Interviewer: The starting design is a nanobody: EVQLVESGGGVVQPGGSLRLSCAASGFISEYSILYWYRQAAGIERELIARIQNDDDIYYVDSVKGRFTISRDNSENTMYLQMNSLRAEDTGLYYCAKGYLGLFGEPSFLIWGQGTLVTVSS

Its target is a NIPSNAP domain-containing protein from Acidimicrobiia: MVRMVRKAQVDSSDVARVRAWIERYTGYMAAADPEQVTVTSWMEAYGSYGQVYWMIDAPSLAVLDEFLERLPAEEGYREILKAGSELFVSGQTSDLLLKEV

This is the structural model for those sequences.
């Protein structure tokens, strides 16, 4: 089992628009390979304000690799990213790859 | 698992050429970010070439005009053509694959094990 943690920092006071975008992006990824890949989104309860985390879980790096290579080729994915790019702090996105112990 | 395997290294005279290959067991698409690094003895790895898409290619100044990065996505392979080789080009050459981050920035890398290039003095 592998997990990718994708982080982003919100840069907008429009709470409703941010939440709607997070739901749209999370839903798109969750629908891409629902039999193998699980996608959930989280915010810190008692930490940095506006830090969003996506947990992307796959059975193997090979499954995650195919998932990550496929999505940018889809026009629907790129449209979602374009719509959300102004809602987050530029340069404060990151990914972390974890394996189950 | 996803693996990167370099090949094509060897011993060559100054002024010679080599073509390195990097074969991936996973996918290489036009959205993959592909890298060549080199490591001379006692020095940290140095980025020497990057290809993000066919129009977004970077070379470090010391290899510009002599080295060419390319890829063949249908074969899950990338290449480094090295011409006019010099003694300072000696080192371990690593390929690496990066993924796109949330808004297209480089993300984490996976690495090959390296192939040795020796330019005889």
């Amino acid at each position: 089992m592998v997990r990718m943690v994708r982080k982003a920092q919100v840069d907008s006071s429009d709470v409703a628009r941010v939440r709607a975008w997070i739901e749209r992006y999370t839903g798109y990824m969750a629908a891409a390979d629902p039999e193998q890949v699980t996608v959930t989104s989280w915010m810190e309860a008692y930490g940095s304000y506006g830090q969003v985390y996506w947990m992307i879980d796959a059975p193997s790096l090979a499954v995650l690799d195919e998932f990550l290579e496929r999505l940018p080729a889809e026009e629907g994915y790129r449209e979602i990213l374009k719509a959300g790019s102004e809602l987050f702090v530029s340069g404060q996105t990151s990914d972390l790859l974890l394996k189950e112990v | 698992e996803v693996q990167l395997v370099e090949s094509g290294g060897g011993v060559v005279q100054p002024g010679g050429s080599l073509r390195l290959s990097c074969a991936a067991s996973g996918f290489i698409s036009e959205y993959s970010i592909l890298y060549w690094y080199r490591q001379a003895a006692g020095i940290e790895r140095e980025l020497i070439a990057r290809i993000q898409n066919d129009d977004d290619i970077y070379y470090v100044d010391s290899v510009k005009g002599r080295f060419t990065i390319s890829r063949d996505n249908s074969e899950n392979t990338m290449y480094l053509q090295m011409n006019s080789l010099r003694a300072e080009d000696t080192g371990l050459y690593y390929c690496a694959k990066g993924y796109l981050g949330l808004f297209g920035e480089p993300s984490f890398l996976i690495w090959g094990q390296g192939t040795l290039v020796t330019v005889s003095s």

How does the binder sit?

Designer: All structures and binding effects here are predicted, with no binder made or tested. Numbering is sequential along each chain, not an antibody scheme.

The binder's CDR1 loop, with Lys97 and Tyr99 of CDR3, meets a target helix bearing acidic Asp65 and Glu69. Binder Leu102 and Phe103 settle among the target's Tyr25, Trp54, Leu81 and Phe88, while binder Glu105, Ser107 and Phe108 follow a target strand.

Interviewer: Round one mutates the binder with Y31V+S107N. Tyr31 rests against target Pro72 and Ala73, and Ser107 hydrogen-bonds to target Asp95. True or false: variant and parent sequence bind about equally?

Designer: False; predicted binding is worse. Asn107 keeps the hydrogen bond, but Val31 only grazes target Glu69. Losing the ring's packing may be the cost, though neither mutation is isolated.

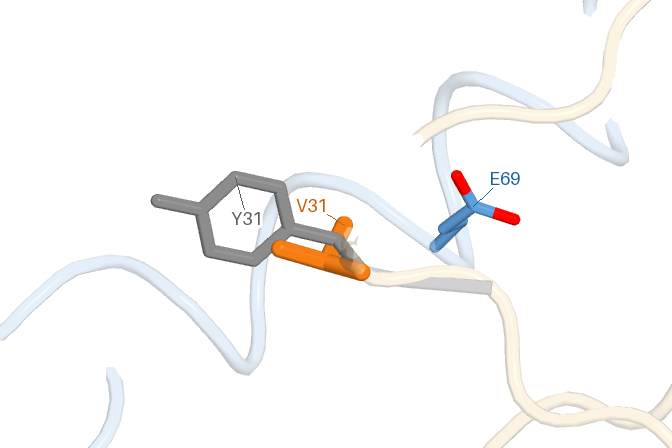
Y31V near target Glu69, with the old binder laid onto the new pose, the old side chain gray, the new orange and target residues blue. Throughout, dashed lines are the polar contacts of just the one model drawn; some don't hold up in repeat predictions, and the text doesn't count them.

Interviewer: Ile28 has no steady target contact. Is binding gained or reduced with I28L?

Designer: Neither, as modelled. Leu28 brushes target Glu69, which gains a hydrogen bond to the backbone of binder Ser29, apparently too little to matter. The parent sequence stays.

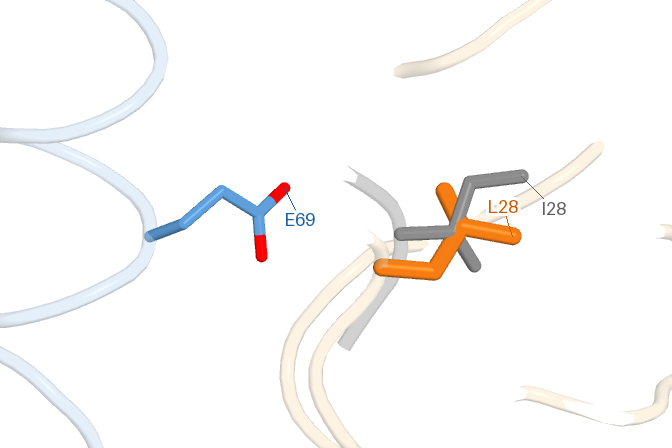
I28L beside target Glu69.

Interviewer: Leu102 touches target Arg6, Tyr25, Trp54 and Thr93. Would L102I be a step backward?

Designer: No, the prediction is more like standing still. Isoleucine meets the same residues, probably because it is similar in size and equally nonpolar. Leucine stays.

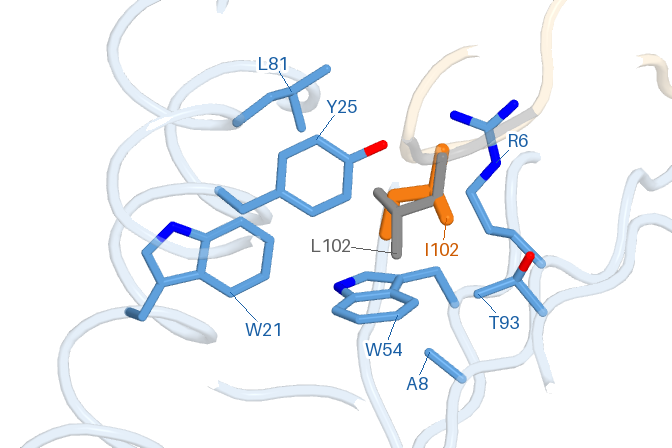
L102I among target Arg6, Tyr25, Trp54 and Thr93.

Interviewer: Ser32 hydrogen-bonds to target Glu69. Suppose I claim S32H binds about as well as the parent sequence.

Designer: True, by prediction, and it isn't kept. His32 hardly reaches Glu69, and binder Lys97 loses its salt bridge there. The contacts don't explain why those losses are tolerated.

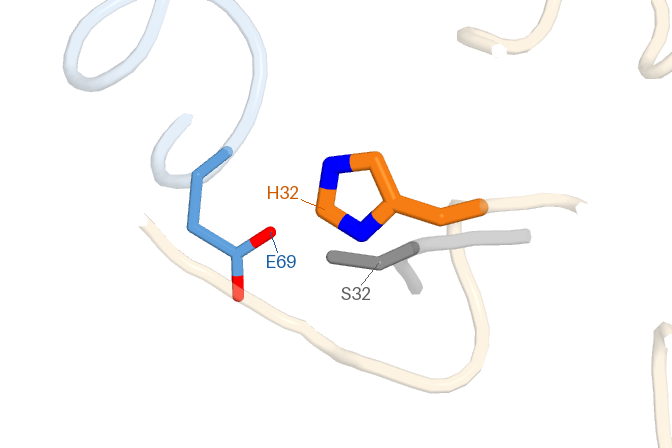
S32H beside target Glu69.

Interviewer: Tyr99 hydrogen-bonds to target Asp65 and touches Leu68, while Phe103 lies against target Leu81, Gly84, Ser85, Phe88 and Thr93. Does Y99R+F103Y raise or reduce binding?

Designer: It reduces predicted binding. Arg99 forms a salt bridge with Asp65, and Tyr103 hydrogen-bonds to the target backbone at Gly84 and Phe88 but leaves Leu81. Polar bonds may not repay lost hydrophobic packing, though either mutation could be responsible.

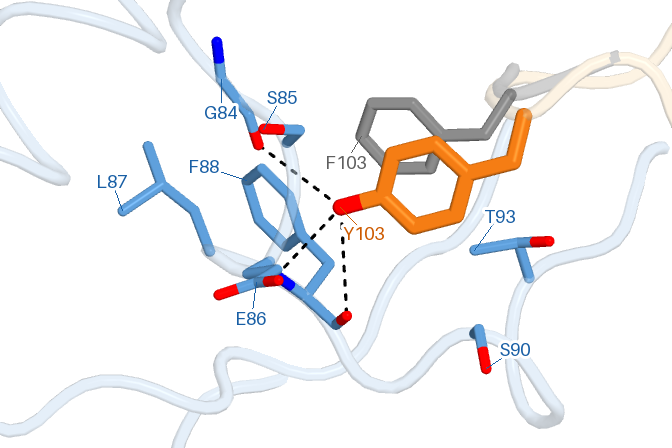
F103Y with target Gly84, Phe88, Ser90 and Thr93.

Interviewer: Would F103L, replacing that same ring beside target Leu81 and Phe88, set the binder back?

Designer: No, it is a predicted step forward, and joins the parent sequence. Leu103 keeps only target Ser85 and Thr93, but binder Leu102 now reaches target Phe88, binder Tyr31 target Arg78, and binder Tyr99 target Glu69. The smaller side chain may let both loops seat better.

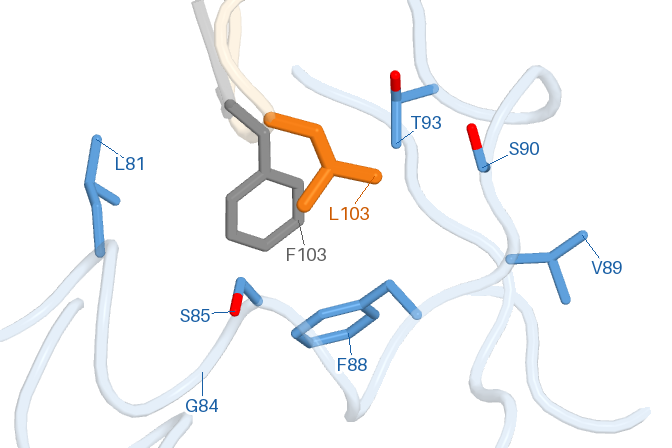
F103L with target Leu81, Ser85, Phe88 and Thr93.

Interviewer: Tyr31 now touches target Pro72, Ala73 and Arg78, and Lys97 forms salt bridges with target Asp65 and Glu69. Y31E+K97N leaves binding about equal: true or false?

Designer: False; computed binding is far worse, with no reliable placement to read contacts from. Removing a positive charge and adding a negative one near an acidic helix plausibly causes repulsion, but the two effects can't be separated.

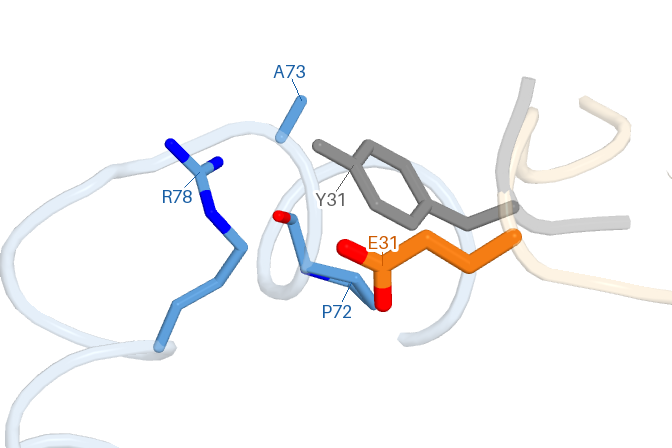
Y31E laid onto the earlier design's pose, near target Pro72, Ala73 and Arg78.

Interviewer: Leu102 sits against target Arg6, Tyr25, Trp54, Phe88 and Thr93. Is binding gained or lost with L102Y?

Designer: A large loss is predicted. Tyr102 leaves Arg6, Tyr25 and Trp54 for target Trp21, Leu81 and a hydrogen bond to Gly84's backbone. Binder Leu100 and Ser107 lose their hydrogen bonds, suggesting that the bulky, polar-tipped ring displaces the loop.

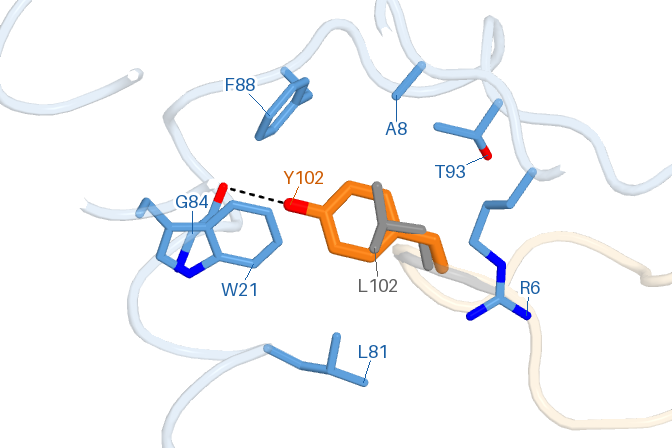
L102Y among target Trp21, Leu81, Gly84 and Phe88.

Interviewer: Leu100 touches target Pro72, and its backbone hydrogen-bonds to target Arg6. Would L100M lose ground?

Designer: No, expected binding stands still, and leucine stays. Methionine preserves both contacts, so another flexible hydrophobic side chain seems to serve.

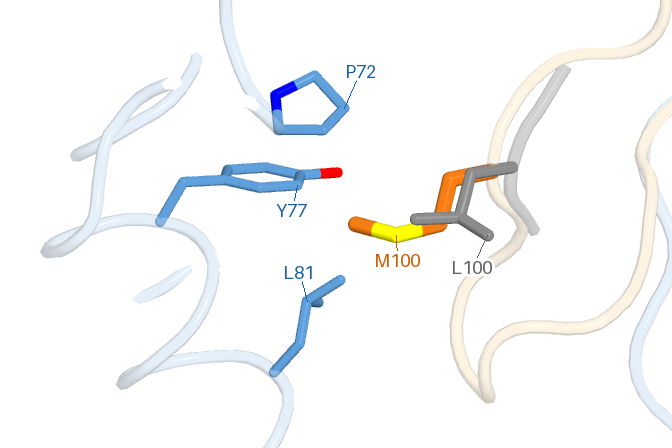
L100M near target Pro72, Tyr77 and Leu81.

Interviewer: Leu103 contacts target Ser85 and Thr93, and binder Glu105 hydrogen-bonds to that threonine. True or false: L103F+E105K roughly matches the parent sequence?

Designer: True, as predicted, so neither is adopted. Phe103 packs more widely and Lys105 bonds to the target backbone at Gly91 and Thr93, but the hydrogen bonds to target Arg6 and Arg78 disappear. Lysine might offset the earlier disadvantage of phenylalanine, though it isn't examined alone.

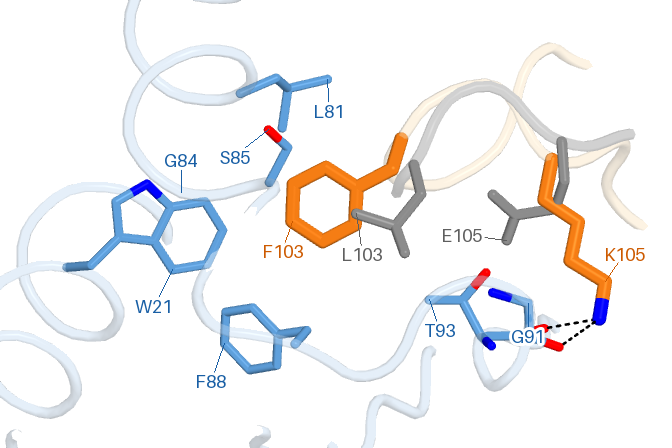
L103F+E105K with target Trp21, Leu81, Phe88, Gly91 and Thr93.

Interviewer: Phe27 touches target Glu69 and bonds through its backbone to target Asp65. Binder Gly101 just skims target Arg6 and Asp95. Does F27I+G101Y strengthen or weaken binding?

Designer: It greatly weakens predicted binding. Ile27 touches target Glu66 and Glu69 without the Asp65 bond. Tyr101 lies against target Arg6 and Thr93, while binder Leu100 and Leu102 lose their hold on Arg6. Crowding at the former glycine is plausible, but Ile27 may contribute.

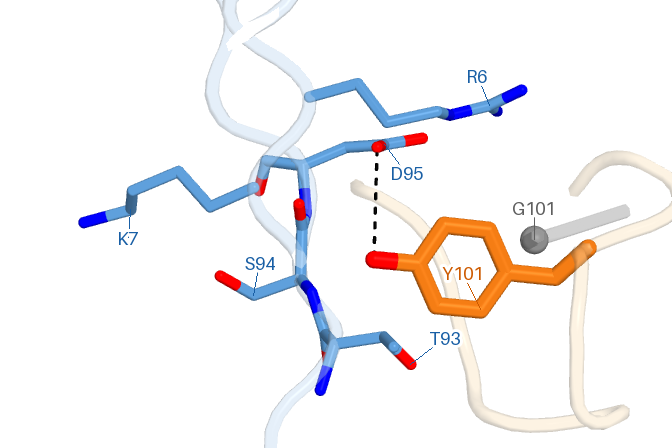
G101Y beside target Arg6, Thr93 and Asp95.

Interviewer: Ile28 still lacks a steady partner, and Ser32 bonds to target Glu69. Would I28L+S32T be a step backward?

Designer: No, a step forward in modelled binding, and both are carried on. Thr32 keeps the hydrogen bond and adds packing against Glu69, which Leu28 merely brushes. Since I28L alone changes little on an earlier parent sequence, threonine's extra methyl is the likelier cause, although the pair may cooperate.

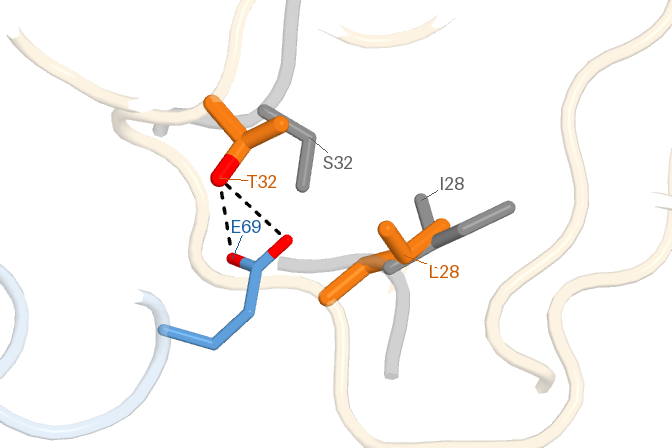
I28L+S32T around target Glu69.

Interviewer: Back to Leu100, against target Pro72 and bonded to target Arg6. I claim L100N binds about equally. True?

Designer: False; it is predicted to bind far worse. Asn100 retains the backbone bond but loses Pro72. With methionine tolerated, this suggests the position needs a sizeable nonpolar side chain.

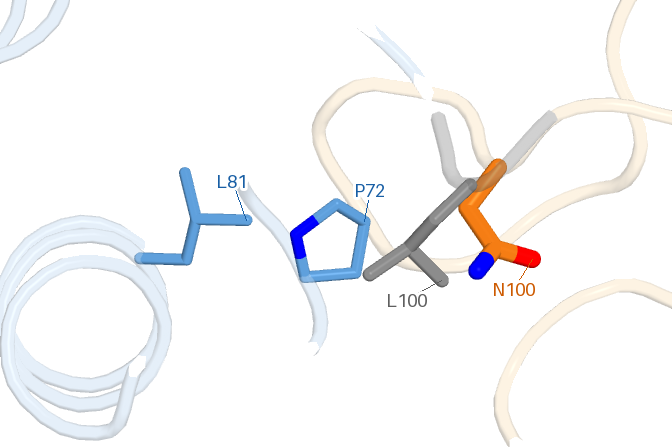
L100N near target Pro72 and Leu81.

Interviewer: Leu102 now meets target Arg6, Trp21, Tyr25, Trp54 and Phe88. Is binding gained or reduced with L102F?

Designer: Reduced, in the prediction, even though Phe102 keeps those partners and adds target Ala8, Leu81 and Thr93. Isoleucine is tolerated and both rings do worse, so this pocket probably suits a smaller, aliphatic shape.

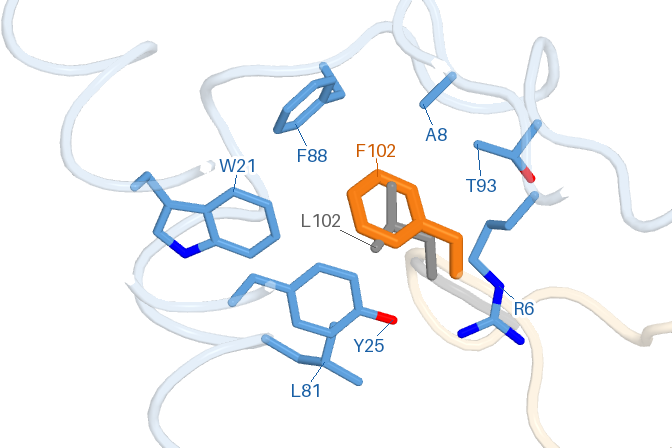
L102F among target Arg6, Ala8, Trp21, Tyr25 and Phe88.

Interviewer: Ile33 makes no lasting contact with the target. Would I33Y be a setback?

Designer: No, computed binding improves, and Tyr33 enters the parent sequence. It has no steady target contact either, and binder Tyr31 loses target Ala73, so the contacts don't explain the gain.

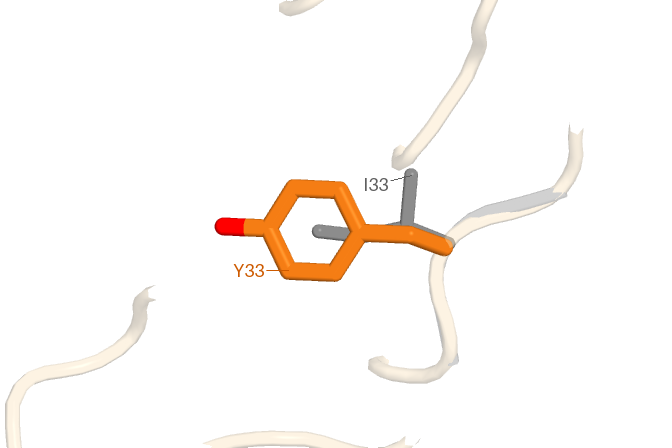
I33Y, with no target residue close enough to draw.

Interviewer: Tyr31 rests on target Pro72 and Arg78, hydrogen-bonding to the latter. True or false: Y31F binds about equally?

Designer: True, as modelled, and tyrosine stays. Phe31 keeps the packing without the hydrogen bond, suggesting the ring matters more than its hydroxyl.

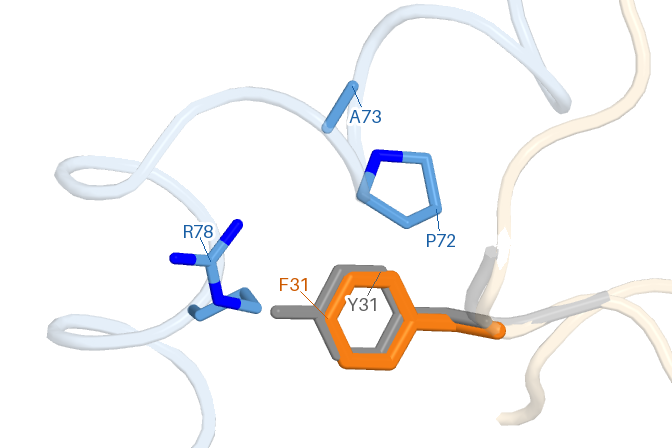
Y31F near target Pro72, Ala73 and Arg78.

Interviewer: Which design comes out best overall?

Designer: The one carrying I28L+S32T+I33Y+F103L, with a confidently modelled interface and far better predicted binding than the start: EVQLVESGGGVVQPGGSLRLSCAASGFLSEYTYLYWYRQAAGIERELIARIQNDDDIYYVDSVKGRFTISRDNSENTMYLQMNSLRAEDTGLYYCAKGYLGLLGEPSFLIWGQGTLVTVSS

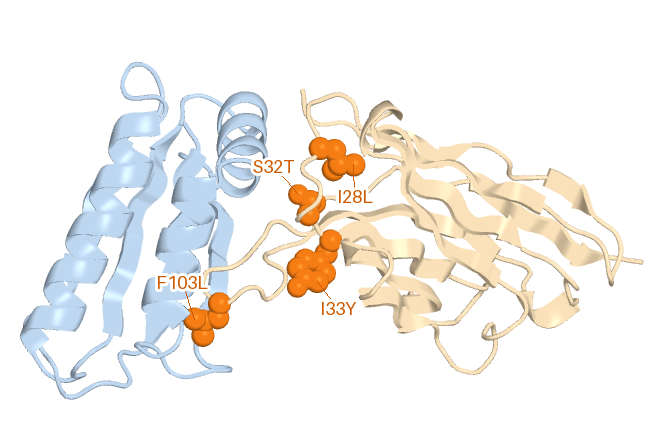
The final complex, target pale blue and binder pale orange, with side chains that differ from the start as orange spheres.

Interviewer: What does this target want from a binder?

Designer: Against the target's acidic Asp65 and Glu69, the predictions favor positive charge and hydrogen-bond donors that also pack: binder Lys97, Tyr99 and Thr32. Elsewhere on the binder, they favor an aromatic ring at 31, leucine or methionine at 100, leucine or isoleucine at 102, leucine at 103 and, for unclear reasons, tyrosine at 33. Binder Glu105, Ser107 and Phe108 supply hydrogen bonds and packing along the target strand.

They disfavor polar asparagine at 100 and aromatic rings at 102. Less certainly, since the mutations come paired, they warn against bulk at 101, acid at 31 and losing the charge at 97. Around the target's hydrophobic pocket, they favor a side chain that fits over one that simply touches more.